This site on the UPF0235 protein DCQ77_11960, from Betaproteobacteria, poses a mixed chemical problem. A strand offers backbone hydrogen bonds, while the neighbouring helix places hydrophobic side chains among charged ones. A binder has to cover the nonpolar surface without leaving buried polar groups unpaired. The binder here is a nanobody, and each chain is numbered sequentially, without an antibody numbering scheme. All structures and effects on binding are computed predictions, not measurements.

Target sequence: MQFEPEQARILLYVQPGASSSEIVGLHDGALKLRVAAAAVDGKANTMVCHLIADAFALPRRCVKITVGAKSRRKTIIITPLDGEAAQKLEEMGKRYDKSS

Starting nanobody: QVQLVESGGGLVQAGGSLRLSCAASESISSFAAMGWFRQAPGPEREFVATIAISIGIEYYRNSVKGRFTISRDNAKNTVYLQMNNMKPEDTAVYYCAAKRGYRGLRGEGYDYWGQGTQVTVSS

The predicted pose of the binder on its target:
């Protein structure tokens, strides 16, 4: 049985203009982030990708915004995805499942 | 006992689309993950796509990325697989699966399985 996932896709809800950048929970089926940058410049998108990569211990180059670059609701992809990174994503999901 | 019922399989021309549905007999929010596996002629069942139900993270095998999309509708207790630009190598029996624990979300620990639905892609 082949179990190697090579890509993950995550829906985000991004709240700009916060005092610090952090993952804060779920918002309407999306992972909610606060970022310490204005919503309207590319630095906010870079900060979003870096926050996700750092939180899951992933190489920053593996995390890209594919939809919603100018929107609070963004879609990111994570590729390539190895088993250790997939396990860390699963652990983050468990963390927020219990907060529901 | 948990029941998973697949629907939407059938015959499709190469390049075509199908949408599979998996209806659960209980709230899907009780599962950590649900998803789709397939078995072509031969011994090996392979991972296709799964979704972590609570957080919504979607996992894909490389051969289907960009063509297949997994989604869920919690109100209908249903998980979907939208399959676009289908190829003959996608021909298989597709199984819905679900699990309650977080370990091995992509393939291991899936305790609940549907009966399977045949998907055939002709050239």
């Amino acid at each position: 049985m082949q179990f190697e996932p090579e890509q993950a896709r995550i829906l985000l809800y991004v709240q700009p203009g916060a005092s610090s950048s952090e993952i804060v929970g779920l918002h309407d089926g999306a992972l909610k982030l606060r970022v310490a940058a204005a919503a309207v410049d590319g630095k906010a998108n870079t900060m979003v990708c870096h926050l996700i990569a750092d939180a899951f211990a992933l190489p920053r180059r593996c995390v890209k915004i594919t939809v919603g670059a100018k929107s609070r609701r963004k879609t990111i992809i994570i590729t390539p995805l190895d088993g250790e990174a997939a396990q860390k994503l699963e652990e983050m999901g468990k963390r927020y499942d219990k907060s529901s | 006992q948990v029941q998973l019922v697949e629907s939407g399989g059938g015959l499709v021309q190469a390049g075509g689309s199908l949408r599979l549905s998996c209806a659960a007999s209980e709230s899907i929010s009780s599962f950590a993950a649900m998803g789709w596996f397939r078995q072509a002629p031969g011994p090996e069942r392979e991972f296709v796509a799964t979704i972590a139900i609570s957080i919504g993270i979607e996992y894909y095998r490389n051969s289907v990325k960009g063509r297949f999309t997994i989604s869920r509708d919690n109100a209908k207790n249903t998980v979907y697989l939208q399959m676009n630009n289908m190829k003959p190598e996608d021909t298989a029996v597709y199984y819905c699966a679900a699990k309650r624990g977080y370990r091995g979300l992509r393939g291991e620990g899936y305790d609940y399985w549907g009966q399977g639905t045949q998907v055939t892609v002709s050239s």

In the starting model, binder E58 and Y60 pair through their backbones with target R9 and Q7. From CDR2, I55, I57 and Y59 cover a hydrophobic surface that includes target I10, L26, L31, L81 and L89, while CDR3 lays Y102 and L105 against the helix. Each mutant is made from and compared with the working design, the best so far, which is initially this nanobody.

The mutant combining Y102D, R103L and L105N in CDR3 ranks far worse. Originally, Y102 rests on target G93, K94 and D97, L105 lies against target E90, and R103 only grazes that glutamate. The mutant cannot be placed reliably, but exchanging an aromatic ring for a carboxylate near target D97 is one plausible cost.

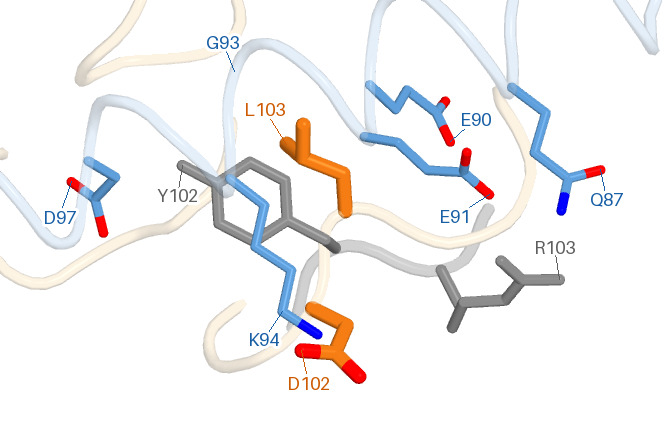
Y102D and R103L laid onto the earlier pose near target E90, K94 and D97, with old side chains in gray, new ones in orange and target residues in blue. Throughout, dashed lines are the polar contacts of just the one model drawn; only those that persist from model to model count as bonds in the text.

With I55L, G56D and Y102V, predicted binding is greatly reduced. Binder I55 had fitted among target L26, L31, G93 and Y96, with G56 just reaching target R9. No dependable pose emerges, and the loss could come from disturbing CDR2, removing the Y102 ring, or both.

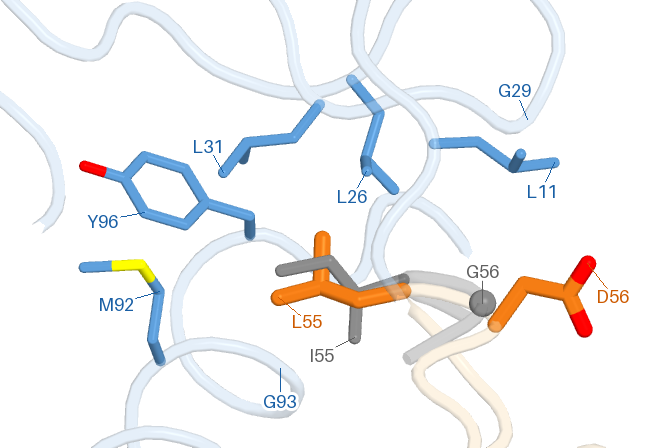
I55L and G56D beside target L11, L26, L31 and Y96.

Together, I57Y, R103S and E108Y are expected to hurt severely. Of the replaced residues, only I57 has substantial contacts, with target I10 and L89. Tyrosine may be too bulky there, although the mutant's placement is too uncertain to confirm this.

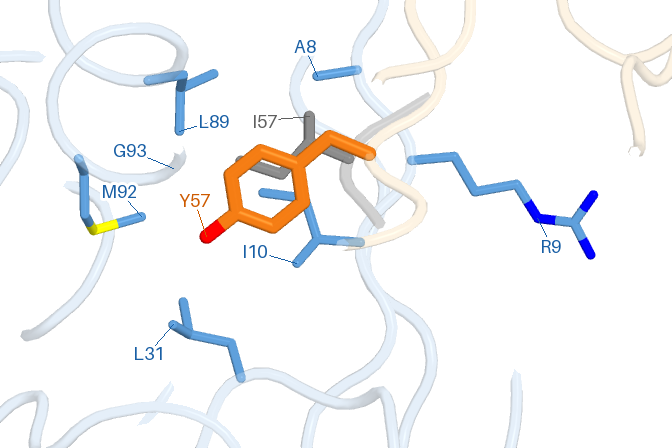
I57Y among target I10, L31, L89 and M92.

G56A alone ranks far worse. The glycine makes only marginal contact with target R9, and the mutant has no trustworthy pose, so the contacts do not explain why an added methyl group costs so much.

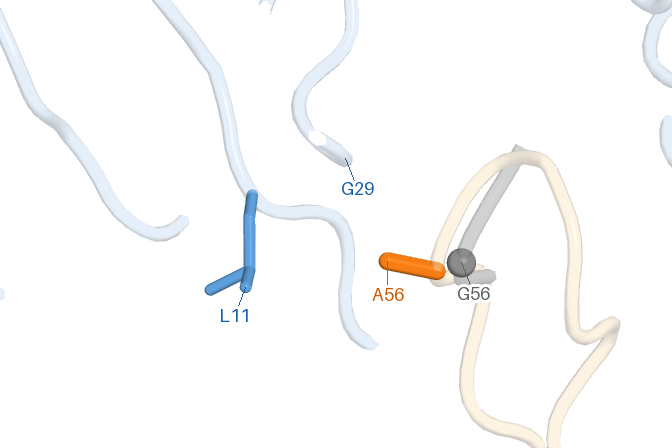
G56A next to target L11 and G29.

A52L in CDR2 is predicted to improve binding. The alanine has no persistent target contact, whereas leucine reaches target E90 and G93, probably filling space against the helix. Binder S54 shifts its hydrogen bond from target D97 to the G93 backbone, framework F37 and F47 meet target M1 and F3, and binder R106 leaves target A86. This mutant becomes the working design.

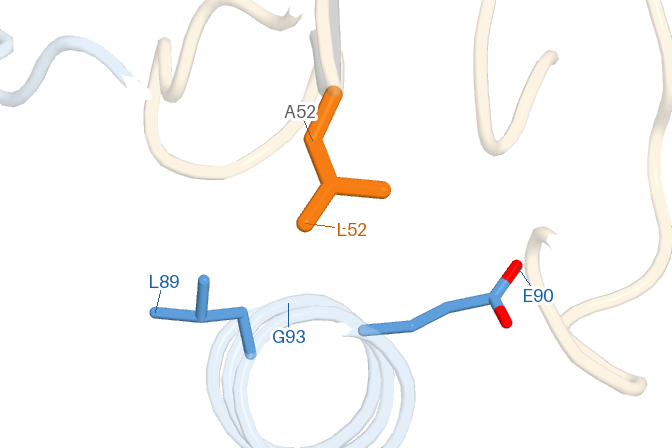
A52L facing target L89, E90 and G93.

When G56A, E58S and E108R are added, the modelled interaction gets stronger, and all three are carried forward. Binder A56 now touches target L11 and forms backbone hydrogen bonds with L11 and G29. Binder S58 gives up the salt bridge to target R9 but keeps the backbone pairing, while position 108 still lacks a steady contact. Because G56A ranks far worse on the starting nanobody, its effect seems to depend on L52 or the accompanying changes, and no single change can be credited.

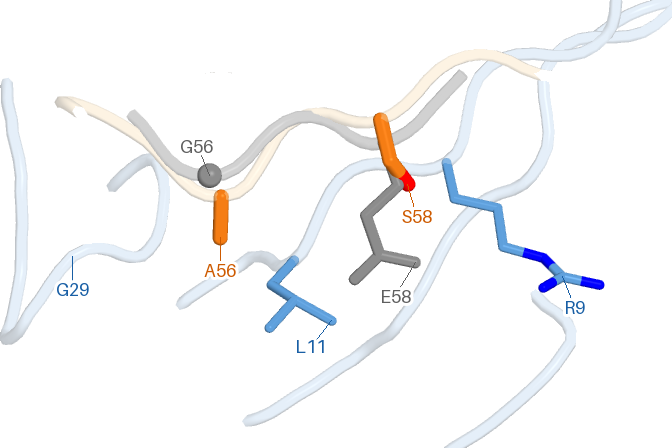
E58S and G56A alongside target R9, L11 and G29.

The A56S and R103F mutant ranks worse. Serine preserves the alanine's contacts and adds a hydrogen bond to the target G29 backbone, while F103 merely brushes target E90 and E91. Elsewhere, target E90 loses both its salt bridge with binder K99 and its contact with binder Y102, which may outweigh the new bond.

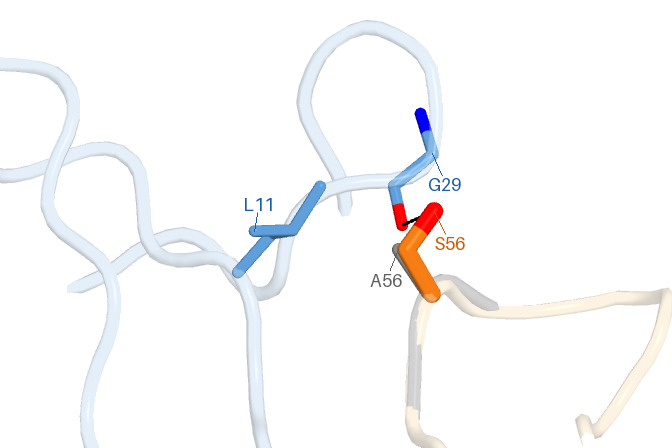
A56S with target L11 and G29.

Combining I57Q, Y59V and L105Y is predicted to impair binding sharply. In the working design, I57 and Y59 together cover target A8, I10, L81, A86 and L89, while L105 is peripheral. The mutant finds no convincing pose, perhaps because a polar glutamine and a short valine cover this hydrophobic surface poorly.

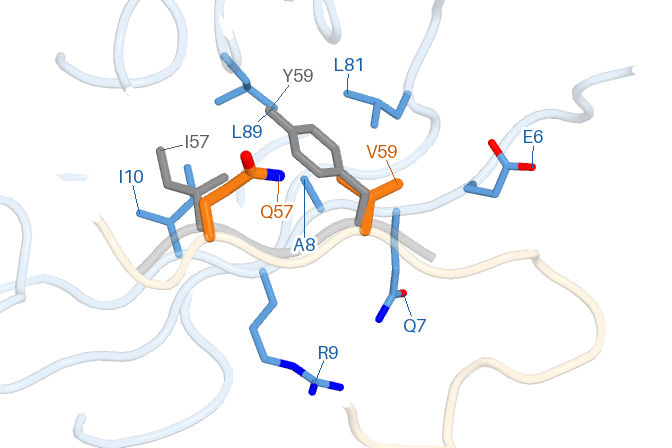
Y59V and I57Q near target A8, I10, L81 and L89.

With Y102F alone, the modelled interaction gets much weaker. The ring still lies on target E90, G93, K94 and D97, but the hydrogen bond to D97 disappears. Binder L52 also loses contact with target E90, and Y59 with target A86, suggesting that the hydroxyl helps seat the nanobody along the helix.

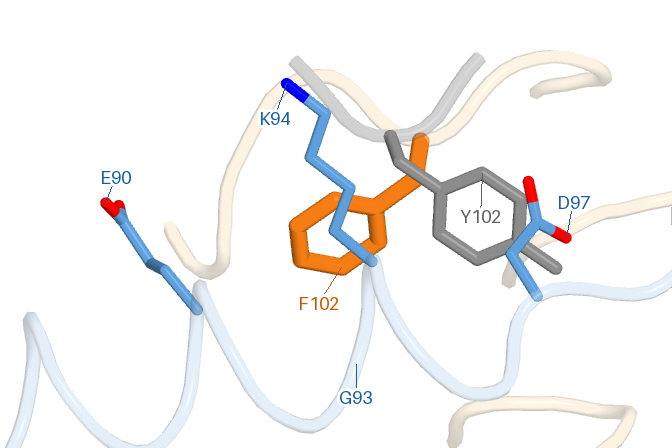
Y102F near target E90, G93, K94 and D97, with the old binder laid onto the new pose.

L105N by itself ranks far worse. Leucine only skims target E90 and asparagine holds no lasting contact, so the local difference hardly accounts for the drop. The effect may be indirect, since binder I57 and Y59 lose their contacts with target L89 and A86, respectively.

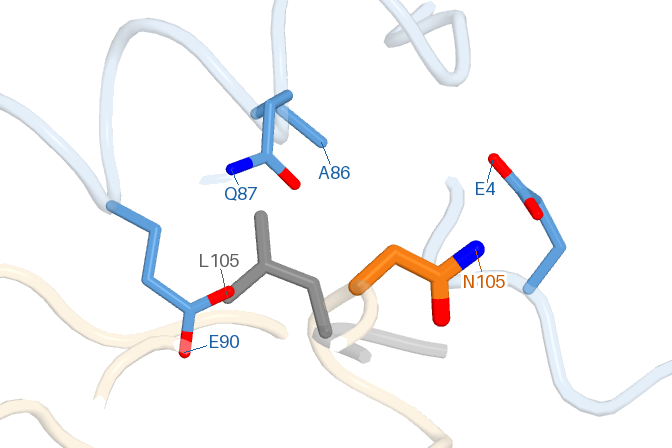
L105N beside target E4, A86, Q87 and E90.

For S58T, Y102F and R103N together, predicted binding is strongly reduced. Binder T58 adds a hydrogen bond to the target R9 backbone, and N103 stays at the margin. F102 again lacks the bond to target D97, a likely contributor given the result for that change alone.

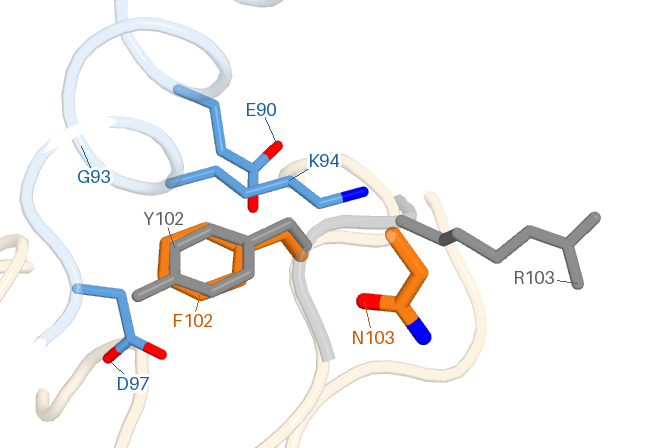
Y102F and R103N with target E90, G93, K94 and D97.

Pairing A56V with I57F is expected to hurt considerably. Both changes enlarge residues that already sit against the target, A56 at target L11 and G29, and I57 at target I10 and L89. Crowding could disrupt the backbone pairing, though there is no reliable pose to show it.

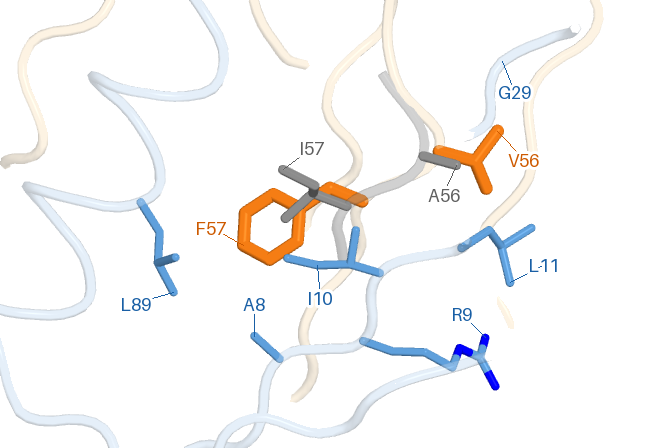
A56V and I57F among target I10, L11, G29 and L89.

S58T with Y102F ranks far worse. This mutant retains binder R103 yet cannot be positioned with confidence, so R103N is not needed for the earlier loss. The missing hydroxyl opposite target D97 remains the simplest explanation.

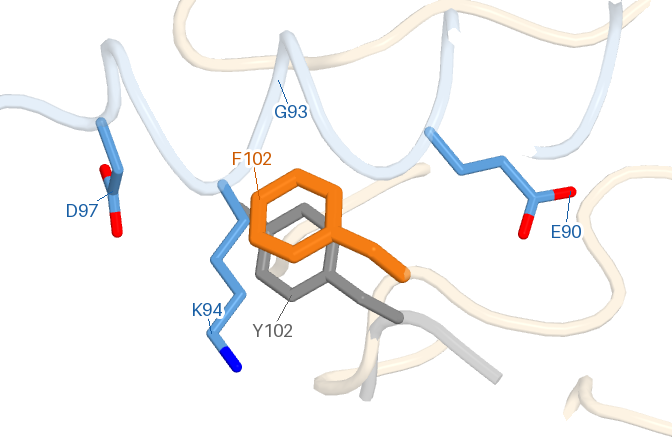
Y102F opposite target E90, G93, K94 and D97.

Y59S makes the modelled interaction far weaker. The tyrosine spans target A8, L81, A86 and L89 and hydrogen-bonds to the target E90 backbone. Serine is presumably too short to do either job, and the mutant's binding mode is left unresolved.

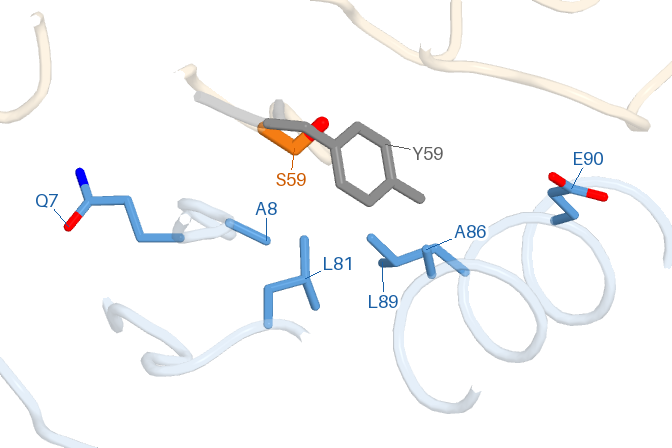
Y59S surrounded by target A8, L81, A86, L89 and E90.

With S54G and Y59R, predicted binding is improved. Arginine keeps contact with target L81 and A86 and forms salt bridges with target E6 and E90, so its long chain appears to suit a nonpolar patch flanked by acids. Binder G54 gives up the serine's contacts with target G93 and D97 and lightly touches target L26 and G29, while binder I57 gains target M92. The two changes are not tested separately, and both enter the working design.

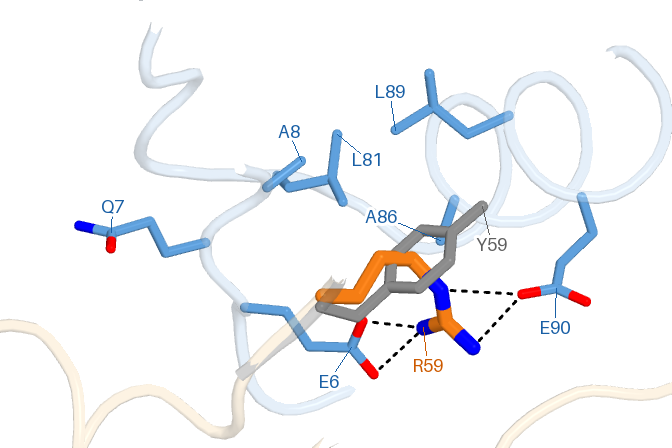
Y59R with target E6, L81, A86 and E90.

The combination of I57T, S58T and R59Y ranks far worse. Restoring tyrosine removes the charge that pairs with target E6 and E90, and T57 offers less hydrophobic surface to target I10, L89 and M92. Either could matter, but without a credible pose the contributions remain uncertain.

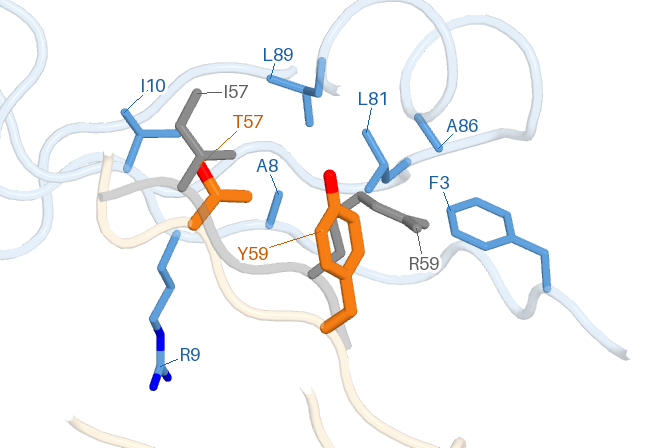
R59Y and I57T near target A8, I10, L81 and L89.

A33H in CDR1, together with A56W, is predicted to impair binding greatly. Binder A33 scarcely reaches target E90, whereas A56 is held against the backbone of target L11 and G29. Tryptophan probably cannot fit there, although the pose is unreliable and the histidine may also contribute.

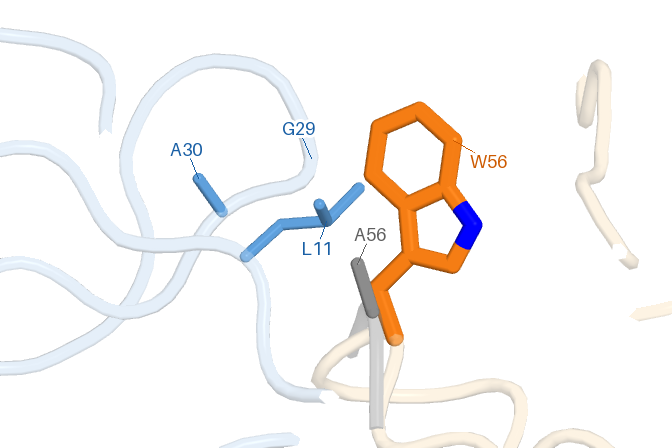
A56W beside target L11, G29 and A30.

Y102F with L105Q ranks far worse. Binder F102 loses the hydrogen bonds to target D97 and Q87, along with the contact with target E90. In this working design L105 nestles against target F3, A86 and Q87, and glutamine keeps none of those contacts, so both changes plausibly loosen CDR3.

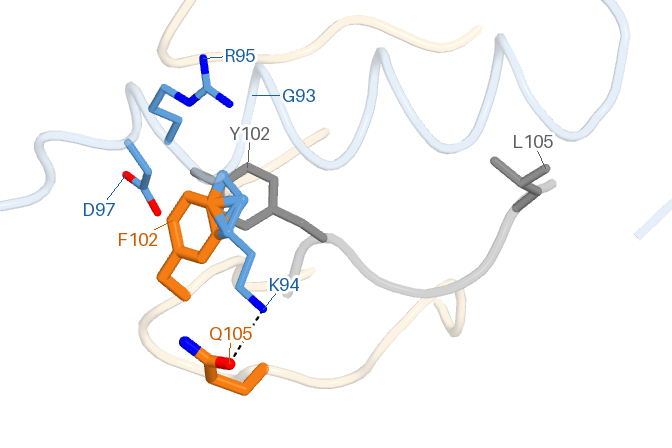
Y102F and L105Q near target G93, K94 and D97, with the old binder laid onto the new pose.

The best design overall carries A52L, S54G, G56A, E58S, Y59R and E108R. It ranks far better than the starting nanobody, and its interface is predicted with confidence.

Final sequence: QVQLVESGGGLVQAGGSLRLSCAASESISSFAAMGWFRQAPGPEREFVATILIGIAISRYRNSVKGRFTISRDNAKNTVYLQMNNMKPEDTAVYYCAAKRGYRGLRGRGYDYWGQGTQVTVSS

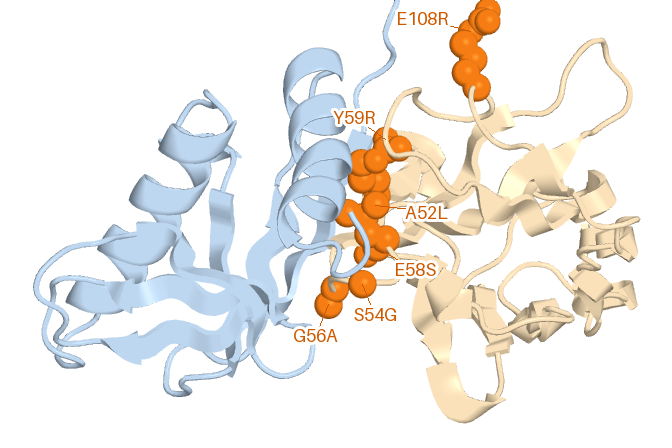
The final complex, with the target in pale blue, the binder in pale orange and side chains that differ from the start as orange spheres.

Against this target, the predictions favor backbone pairing from binder positions 56, 58 and 60 to target L11, G29, R9 and Q7. Around it, they favor aliphatic side chains in CDR2: L52 against the helix at target E90, I55 on target L26 and L31, and I57 on target I10, L89 and M92. Binder position 56 is best kept small, with alanine accepted only alongside other changes. Position 59 calls for a side chain long enough to reach target L81 and A86, with arginine, accompanied by G54, ranking best.

The favored design also meets the target's acids with positive charge: binder R59 and K99 pair with target E90, binder R59 and R106 with target E6, and binder R61 with target E4. In CDR3, the predictions favor tyrosine at 102, with its ring on the helix and its hydroxyl available to target D97, and leucine at 105. They disfavor removing that hydroxyl, shortening 59 to serine and placing a polar amide at 105. Bulky residues at 56 and aromatic or polar ones at 57 also appear unfavorable, although that evidence comes only from combined changes.